# Substitutions in a minibinder against a Gudongella DUF3343 protein

The target is a DUF3343 domain-containing protein from Gudongella, and the starting design is a 93-residue minibinder. All structures here, and the effects of every sequence change, are computed rather than measured.

Target sequence: MKREEYGIITFESTHHAMAAESYLKGQGIFTKTIPTPRDITLSCGLSIMIIKDDIERVKEFRSKGDFRSKAIYSLVIEDGNRKLEMLE

Starting design: HPPTLEELQEQARDLFVEIIQAVQDAVEERGIRSVREILRIIRRKARRYRRVVRRIRRAGGEFDAEKLVEALRYVLRYFDEDDANEIIDFVLQ

Two binder helices meet the target. From helix 1, Arg13 rests on target Met18, Val17 on Gly45, and Ile20 and Gln24 on Pro35. From helix 3, Lys67 and Leu68 reach the target helix bearing Met18, while Glu70, Ala71, Tyr74 and Val75 follow the target strand from Lys32 to Pro35. Each round makes substitutions in the incumbent, the best binder design so far.

## Round 1: K67D/L68N/E70V

Binder Lys67 touches target Met18 and forms a salt bridge with Glu21. Leu68 meets target Met18 and Leu46, and Glu70 meets target Lys32. Bottom line on K67D/L68N/E70V: poorer predicted binding. The variant has no reliable placement, but aspartate may repel target Glu21, and asparagine may suit the hydrophobic patch poorly.

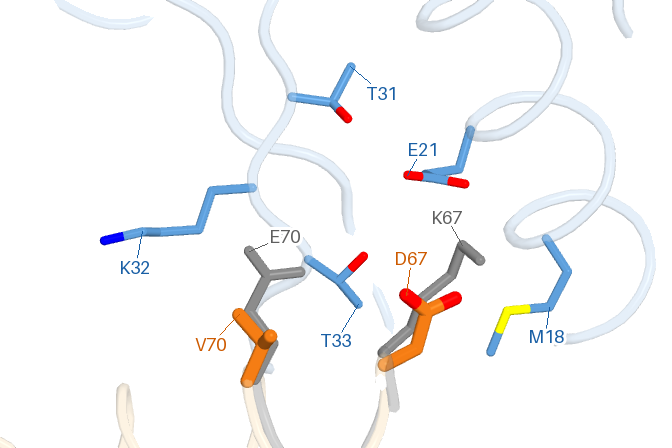
K67D/E70V overlaid on the incumbent's pose, with old side chains gray, new ones orange, and target residues, including Met18, Glu21 and Lys32, blue. Each close-up shows one of several predicted models, with close polar atoms joined by dashes; the text counts only contacts that most of the models share.

## Round 2: F16L/Q21F

On helix 1, Phe16 has no steady partner on the target, and Gln21 only grazes target Gly45. The prediction for F16L/Q21F reads: probably a worse binder. Its pose is uncertain, and the sparse original contacts do not explain the loss.

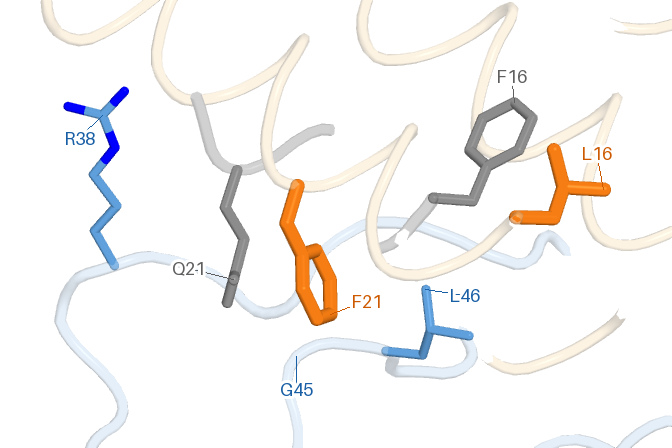
F16L/Q21F with target Arg38, Gly45 and Leu46.

## Round 3: Q24N/Y74L

Binder Gln24 lies against target Pro35 and Arg38, while Tyr74 covers target Lys32, Ile34 and Met49. Once Q24N/Y74L is introduced, the design becomes a weaker predicted binder. No dependable pose emerges. Both replacements are shorter and may fail to reach those surfaces.

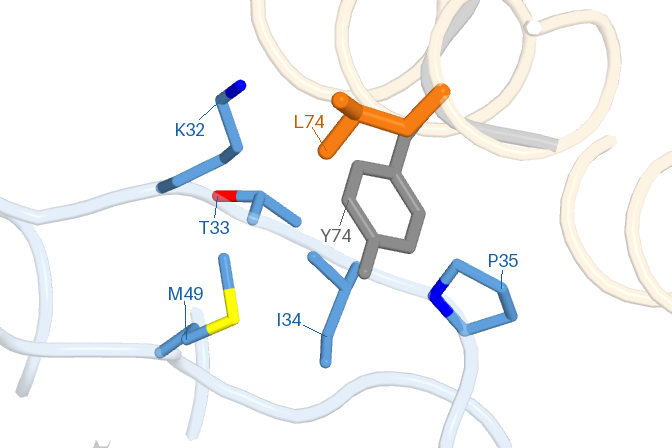
Y74L overlaid on the incumbent's pose, with target Lys32, Ile34 and Met49.

## Round 4: K67V/A71M

Binder Lys67 contacts target Met18 and Glu21, and Ala71 sits against target Thr33 and Ile34. The K67V/A71M variant's modelled grip is looser than before. Its contacts are unresolved, though methionine plausibly crowds a spot where alanine lets the helix approach the strand.

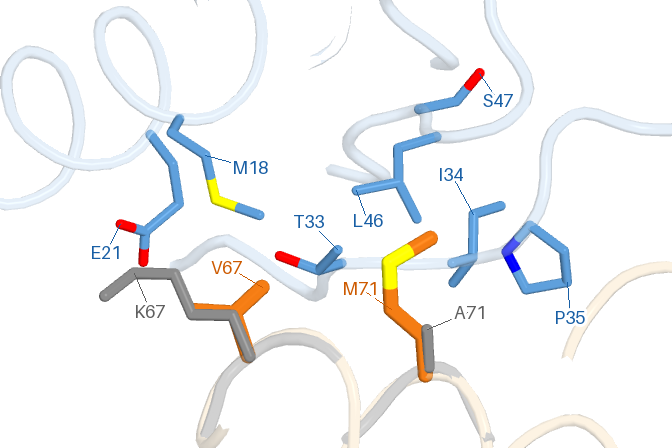
K67V/A71M overlaid on the incumbent's pose, with target Met18, Glu21, Thr33 and Ile34.

## Round 5: R13H/Q24F/K67N

Binder Arg13 and Lys67 share target Met18, with the lysine also pairing with target Glu21. Gln24 meets target Pro35 and Arg38. Bottom line on R13H/Q24F/K67N: poorer computed binding. With both helices altered and no trustworthy pose, the cause stays open.

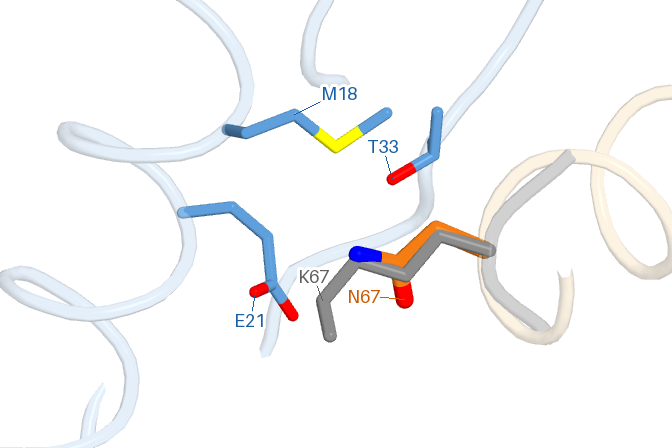
K67N overlaid on the incumbent's pose, with target Met18, Glu21 and Thr33.

## Round 6: Q21E/D25L

Binder Gln21 and Asp25 brush target Gly45 and Arg38, respectively. The prediction for Q21E/D25L reads: probably a neutral change. The new glutamate rests on target Gly45 and hydrogen-bonds to its backbone, while the leucine still only skims Arg38. Elsewhere, binder Gln24 gains a hydrogen bond to the target Thr36 backbone, Val17 reaches target Thr14, and Tyr74 reaches target Pro35. The cost of stripping water from polar groups may offset these gains. The starting design remains the incumbent.

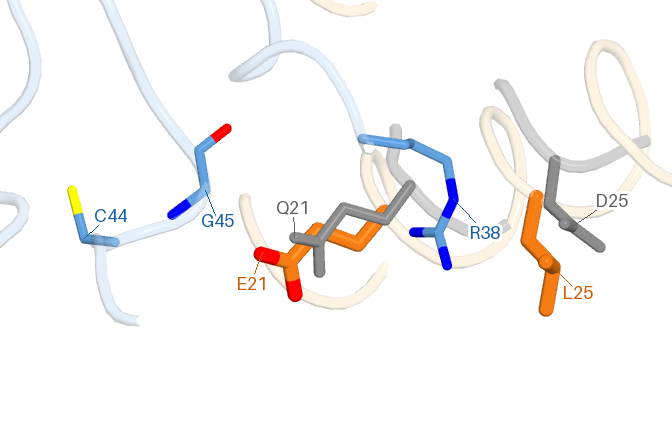
Q21E/D25L with target Arg38, Cys44 and Gly45.

## Round 7: D14T/E70F

Binder Asp14 hardly reaches target Thr14, and Glu70 leans on target Lys32. Once D14T/E70F is introduced, predicted binding weakens. The new placement is unclear, but phenylalanine may suit this polar stretch of strand less well than glutamate.

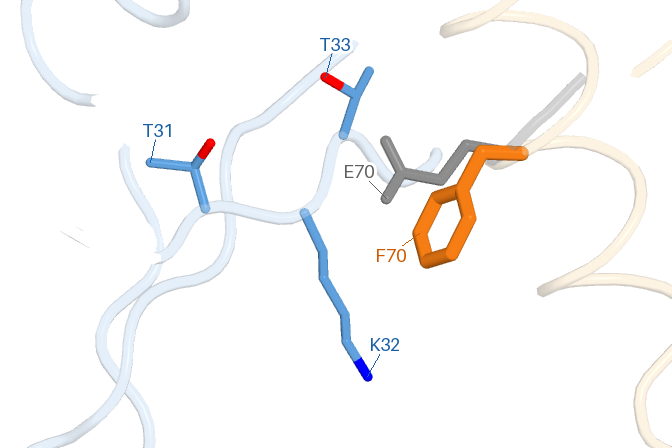
E70F with target Thr31, Lys32 and Thr33.

## Round 8: E70F/Y74Q

Binder Glu70 and Tyr74 both touch target Lys32, with the tyrosine extending over Ile34 and Met49. The E70F/Y74Q variant's expected grip is looser than before. No firm pose is available. Putting a ring at the polar position and an amide over the hydrophobic patch may mismatch both.

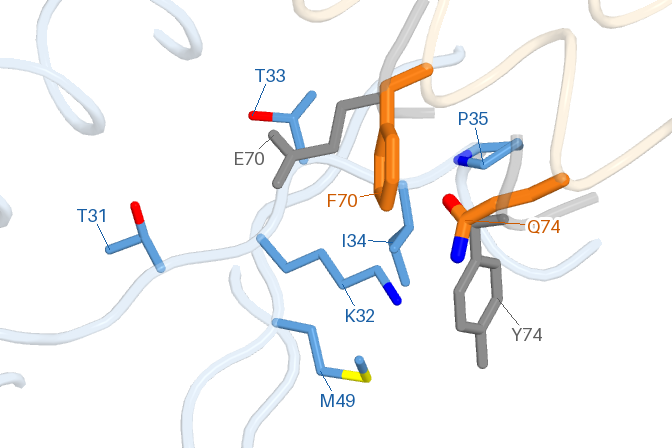
E70F/Y74Q with target Lys32, Thr33, Ile34 and Met49.

## Round 9: V17I/Y74V

Binder Val17 rests on the target loop at Gly45, and Tyr74 spans target Lys32, Ile34 and Met49. Bottom line on V17I/Y74V: poorer predicted binding. New contacts cannot be assigned. Valine is hydrophobic but may be too small to replace the ring, although V17I could also contribute.

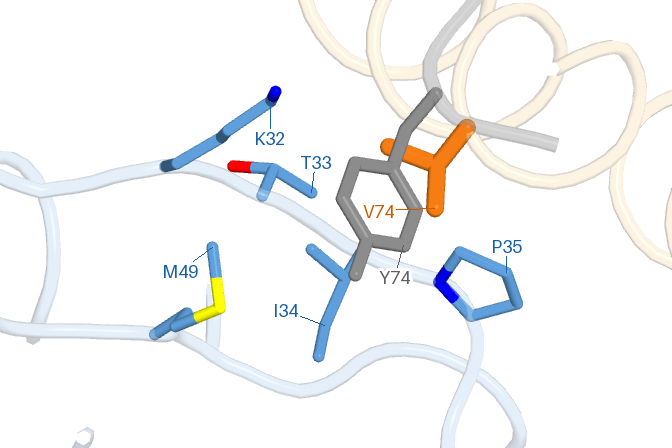
Y74V with target Lys32, Ile34 and Met49.

## Round 10: L68F/Y74K

Binder Leu68 touches target Met18 and Leu46, while Tyr74 lies over target Lys32, Ile34 and Met49. The prediction for L68F/Y74K reads: probably a worse binder. Its position is uncertain. The new lysine could repel target Lys32, and phenylalanine could overfill the leucine's space.

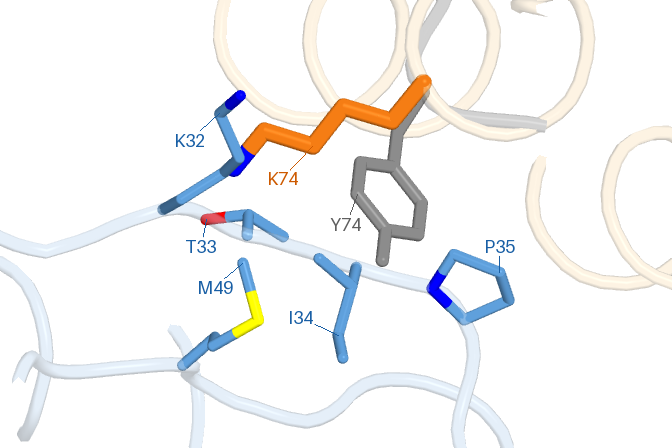
Y74K overlaid on the incumbent's pose, with target Lys32, Ile34 and Met49.

## Round 11: I20P/K67P/E70L

Binder Ile20 meets target Pro35, Lys67 meets target Met18 and Glu21, and Glu70 meets target Lys32. Once I20P/K67P/E70L is introduced, the design is expected to bind more weakly. No convincing pose results. Proline lacks the backbone hydrogen-bond donor that helices use, so both contact helices may be distorted.

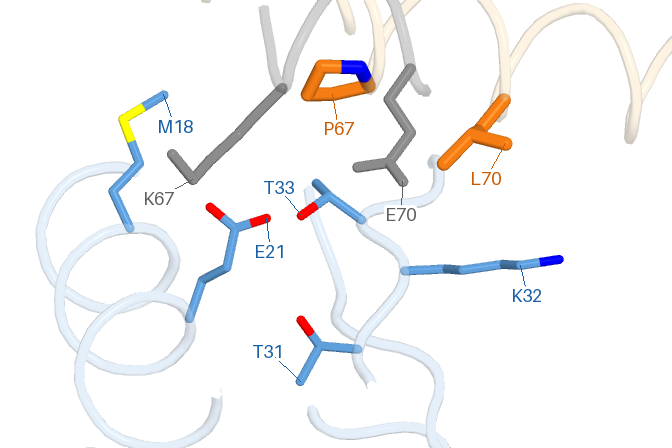
K67P/E70L with target Met18, Glu21 and Lys32.

## Round 12: Q24H/V75M

Binder Gln24 and Val75 both contact target Pro35, and the glutamine also reaches Arg38. The Q24H/V75M variant's modelled grip is looser than before. Its contacts are unresolved, but a rigid histidine or longer methionine may fit poorly around the proline. The starting design is still the incumbent.

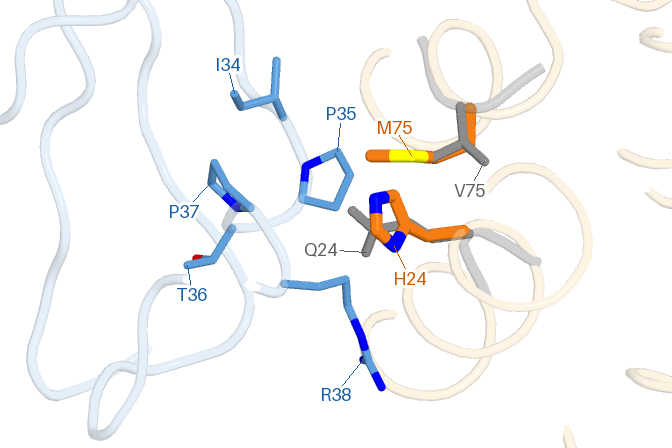
Q24H/V75M overlaid on the incumbent's pose, with target Pro35, Thr36 and Arg38.

## Round 13: Q11R/R13F/I88V

Binder Arg13 lies on target Met18. Gln11 on helix 1 and Ile88 on helix 4 make no lasting target contact. Bottom line on Q11R/R13F/I88V: greatly improved predicted binding, and a new incumbent.

Phe13 settles against target Thr14, Cys44 and Leu46, while Arg11 and Val88 remain without steady partners. Binder Glu70 now touches target Thr33 and hydrogen-bonds to its backbone. Binder Gln24 loses target Pro35, and Lys67 and Leu68 lose target Met18. An aromatic ring covering a largely nonpolar patch is the likeliest explanation, though R13F is not tested alone.

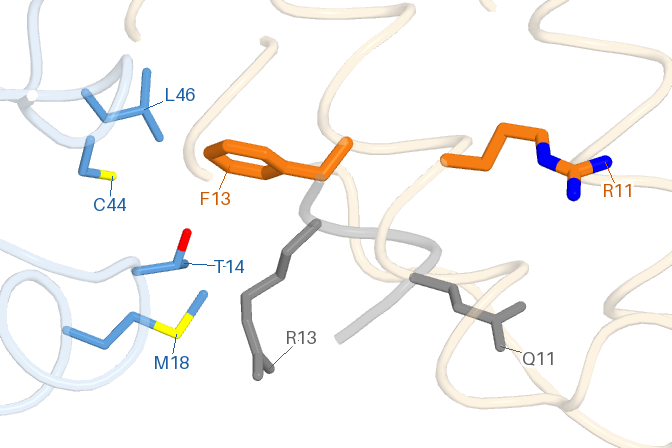
Q11R/R13F with target Thr14, Met18, Cys44 and Leu46.

## Round 14: V17L/K67A

Binder Val17 touches target Gly45. Lys67 forms its salt bridge with target Glu21 but also sits near the positively charged target Lys25. The prediction for V17L/K67A reads: probably a better binder. Both substitutions carry forward.

Leu17 keeps the Gly45 contact, Ala67 only grazes target Thr33 and Leu46, and binder Phe13 loses target Cys44. The salt bridge appears dispensable. Relief of charge repulsion may help, as may the greater helix preference of leucine over valine.

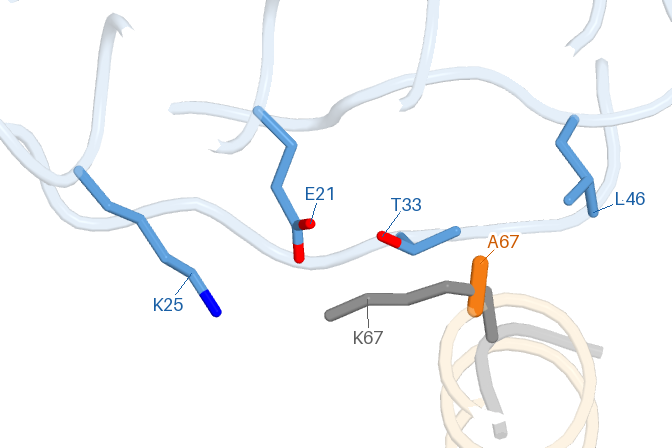
K67A with target Glu21, Lys25, Thr33 and Leu46.

## Round 15: I20F/D25R/A67Y

Binder Ile20 rests on target Pro35, Asp25 skims target Arg38, and Ala67 lightly touches target Thr33 and Leu46. Once I20F/D25R/A67Y is introduced, the design becomes a far weaker predicted binder, so the incumbent stays. The variant cannot be placed reliably. The rings may crowd the interface, and arginine may repel target Arg38.

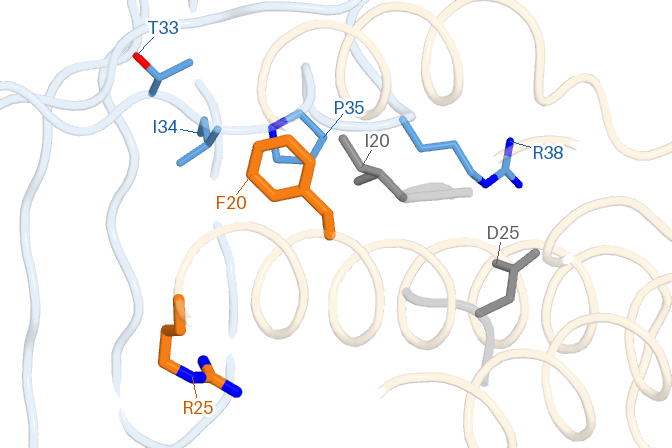
I20F/D25R with target Pro35 and Arg38.

## Round 16: F13R/E70F/Y74E

Binder Phe13 contacts target Thr14 and Leu46, Glu70 hydrogen-bonds to target Thr33 near the like-charged Glu21, and Tyr74 covers target Lys32, Ile34 and Met49. The F13R/E70F/Y74E variant's computed grip is far looser than before, and it is dropped. No clear pose emerges, but losing both aromatic contacts and the hydrogen bonding plausibly outweighs any relief of repulsion.

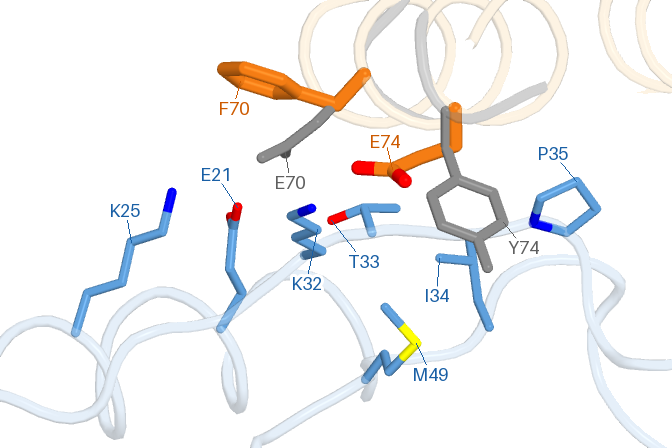
E70F/Y74E overlaid on the incumbent's pose, with target Glu21, Lys32, Thr33, Ile34 and Met49.

## Round 17: E66R/V75A

On helix 3, Glu66 has no consistent target contact, and Val75 presses on target Pro35. Bottom line on E66R/V75A: improved predicted binding, so both substitutions are kept.

Arg66 finds no steady partner either, and Ala75 only brushes the proline. Binder Leu17 gains target Leu46 as Leu68 loses it, Ala67 reaches target Met18, and Gln24 hydrogen-bonds to the target Thr36 backbone. The smaller alanine may let the helices resettle, although the charge reversal could also contribute.

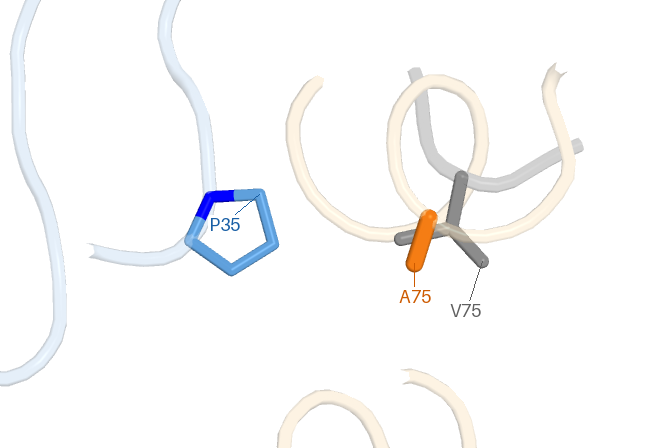
V75A with target Pro35.

## What this target wants from a binder

The best design comes from round 17 and carries Q11R/R13F/V17L/E66R/K67A/V75A/I88V. It is predicted to bind far better than the start, through a confidently modelled interface.

Final design: HPPTLEELQERAFDLFLEIIQAVQDAVEERGIRSVREILRIIRRKARRYRRVVRRIRRAGGEFDARALVEALRYALRYFDEDDANEIVDFVLQ

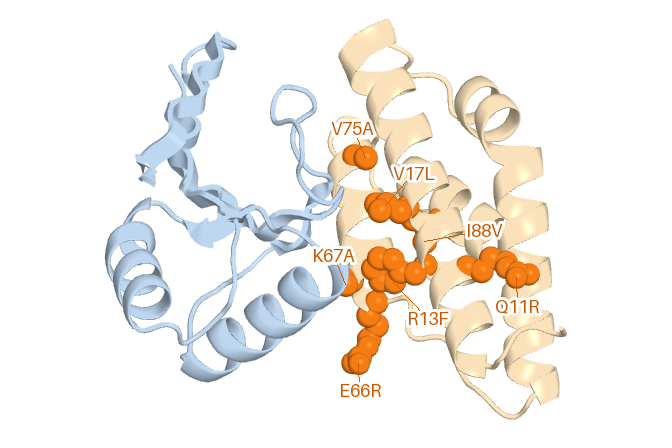
The final complex, with the target pale blue, the binder pale orange, and side chains that differ from the start as orange spheres.

On binder helix 1, the predictions favor a hydrophobic row: aromatic Phe13 on target Thr14 and Leu46, Leu17 on target Gly45 and Leu46, and Ile20 on target Pro35. Polar residues follow, with Gln24 bonding to the target Thr36 backbone and Asp25 forming a salt bridge with target Arg38, though round 6 suggests the aspartate is replaceable.

On helix 3, they favor small residues at 67, 71 and 75, a hydrogen-bonding glutamate at 70 against target Thr33, and tyrosine at 74 across target Lys32, Ile34, Pro35 and Met49.

They disfavor variants that replace binder Gln24, Glu70 or Tyr74, add bulk at 20, 71 or 75, put proline in the contact helices, or bring positive charge near target Lys32 or Arg38. Every round changes several residues together, so each single-position preference remains an inference.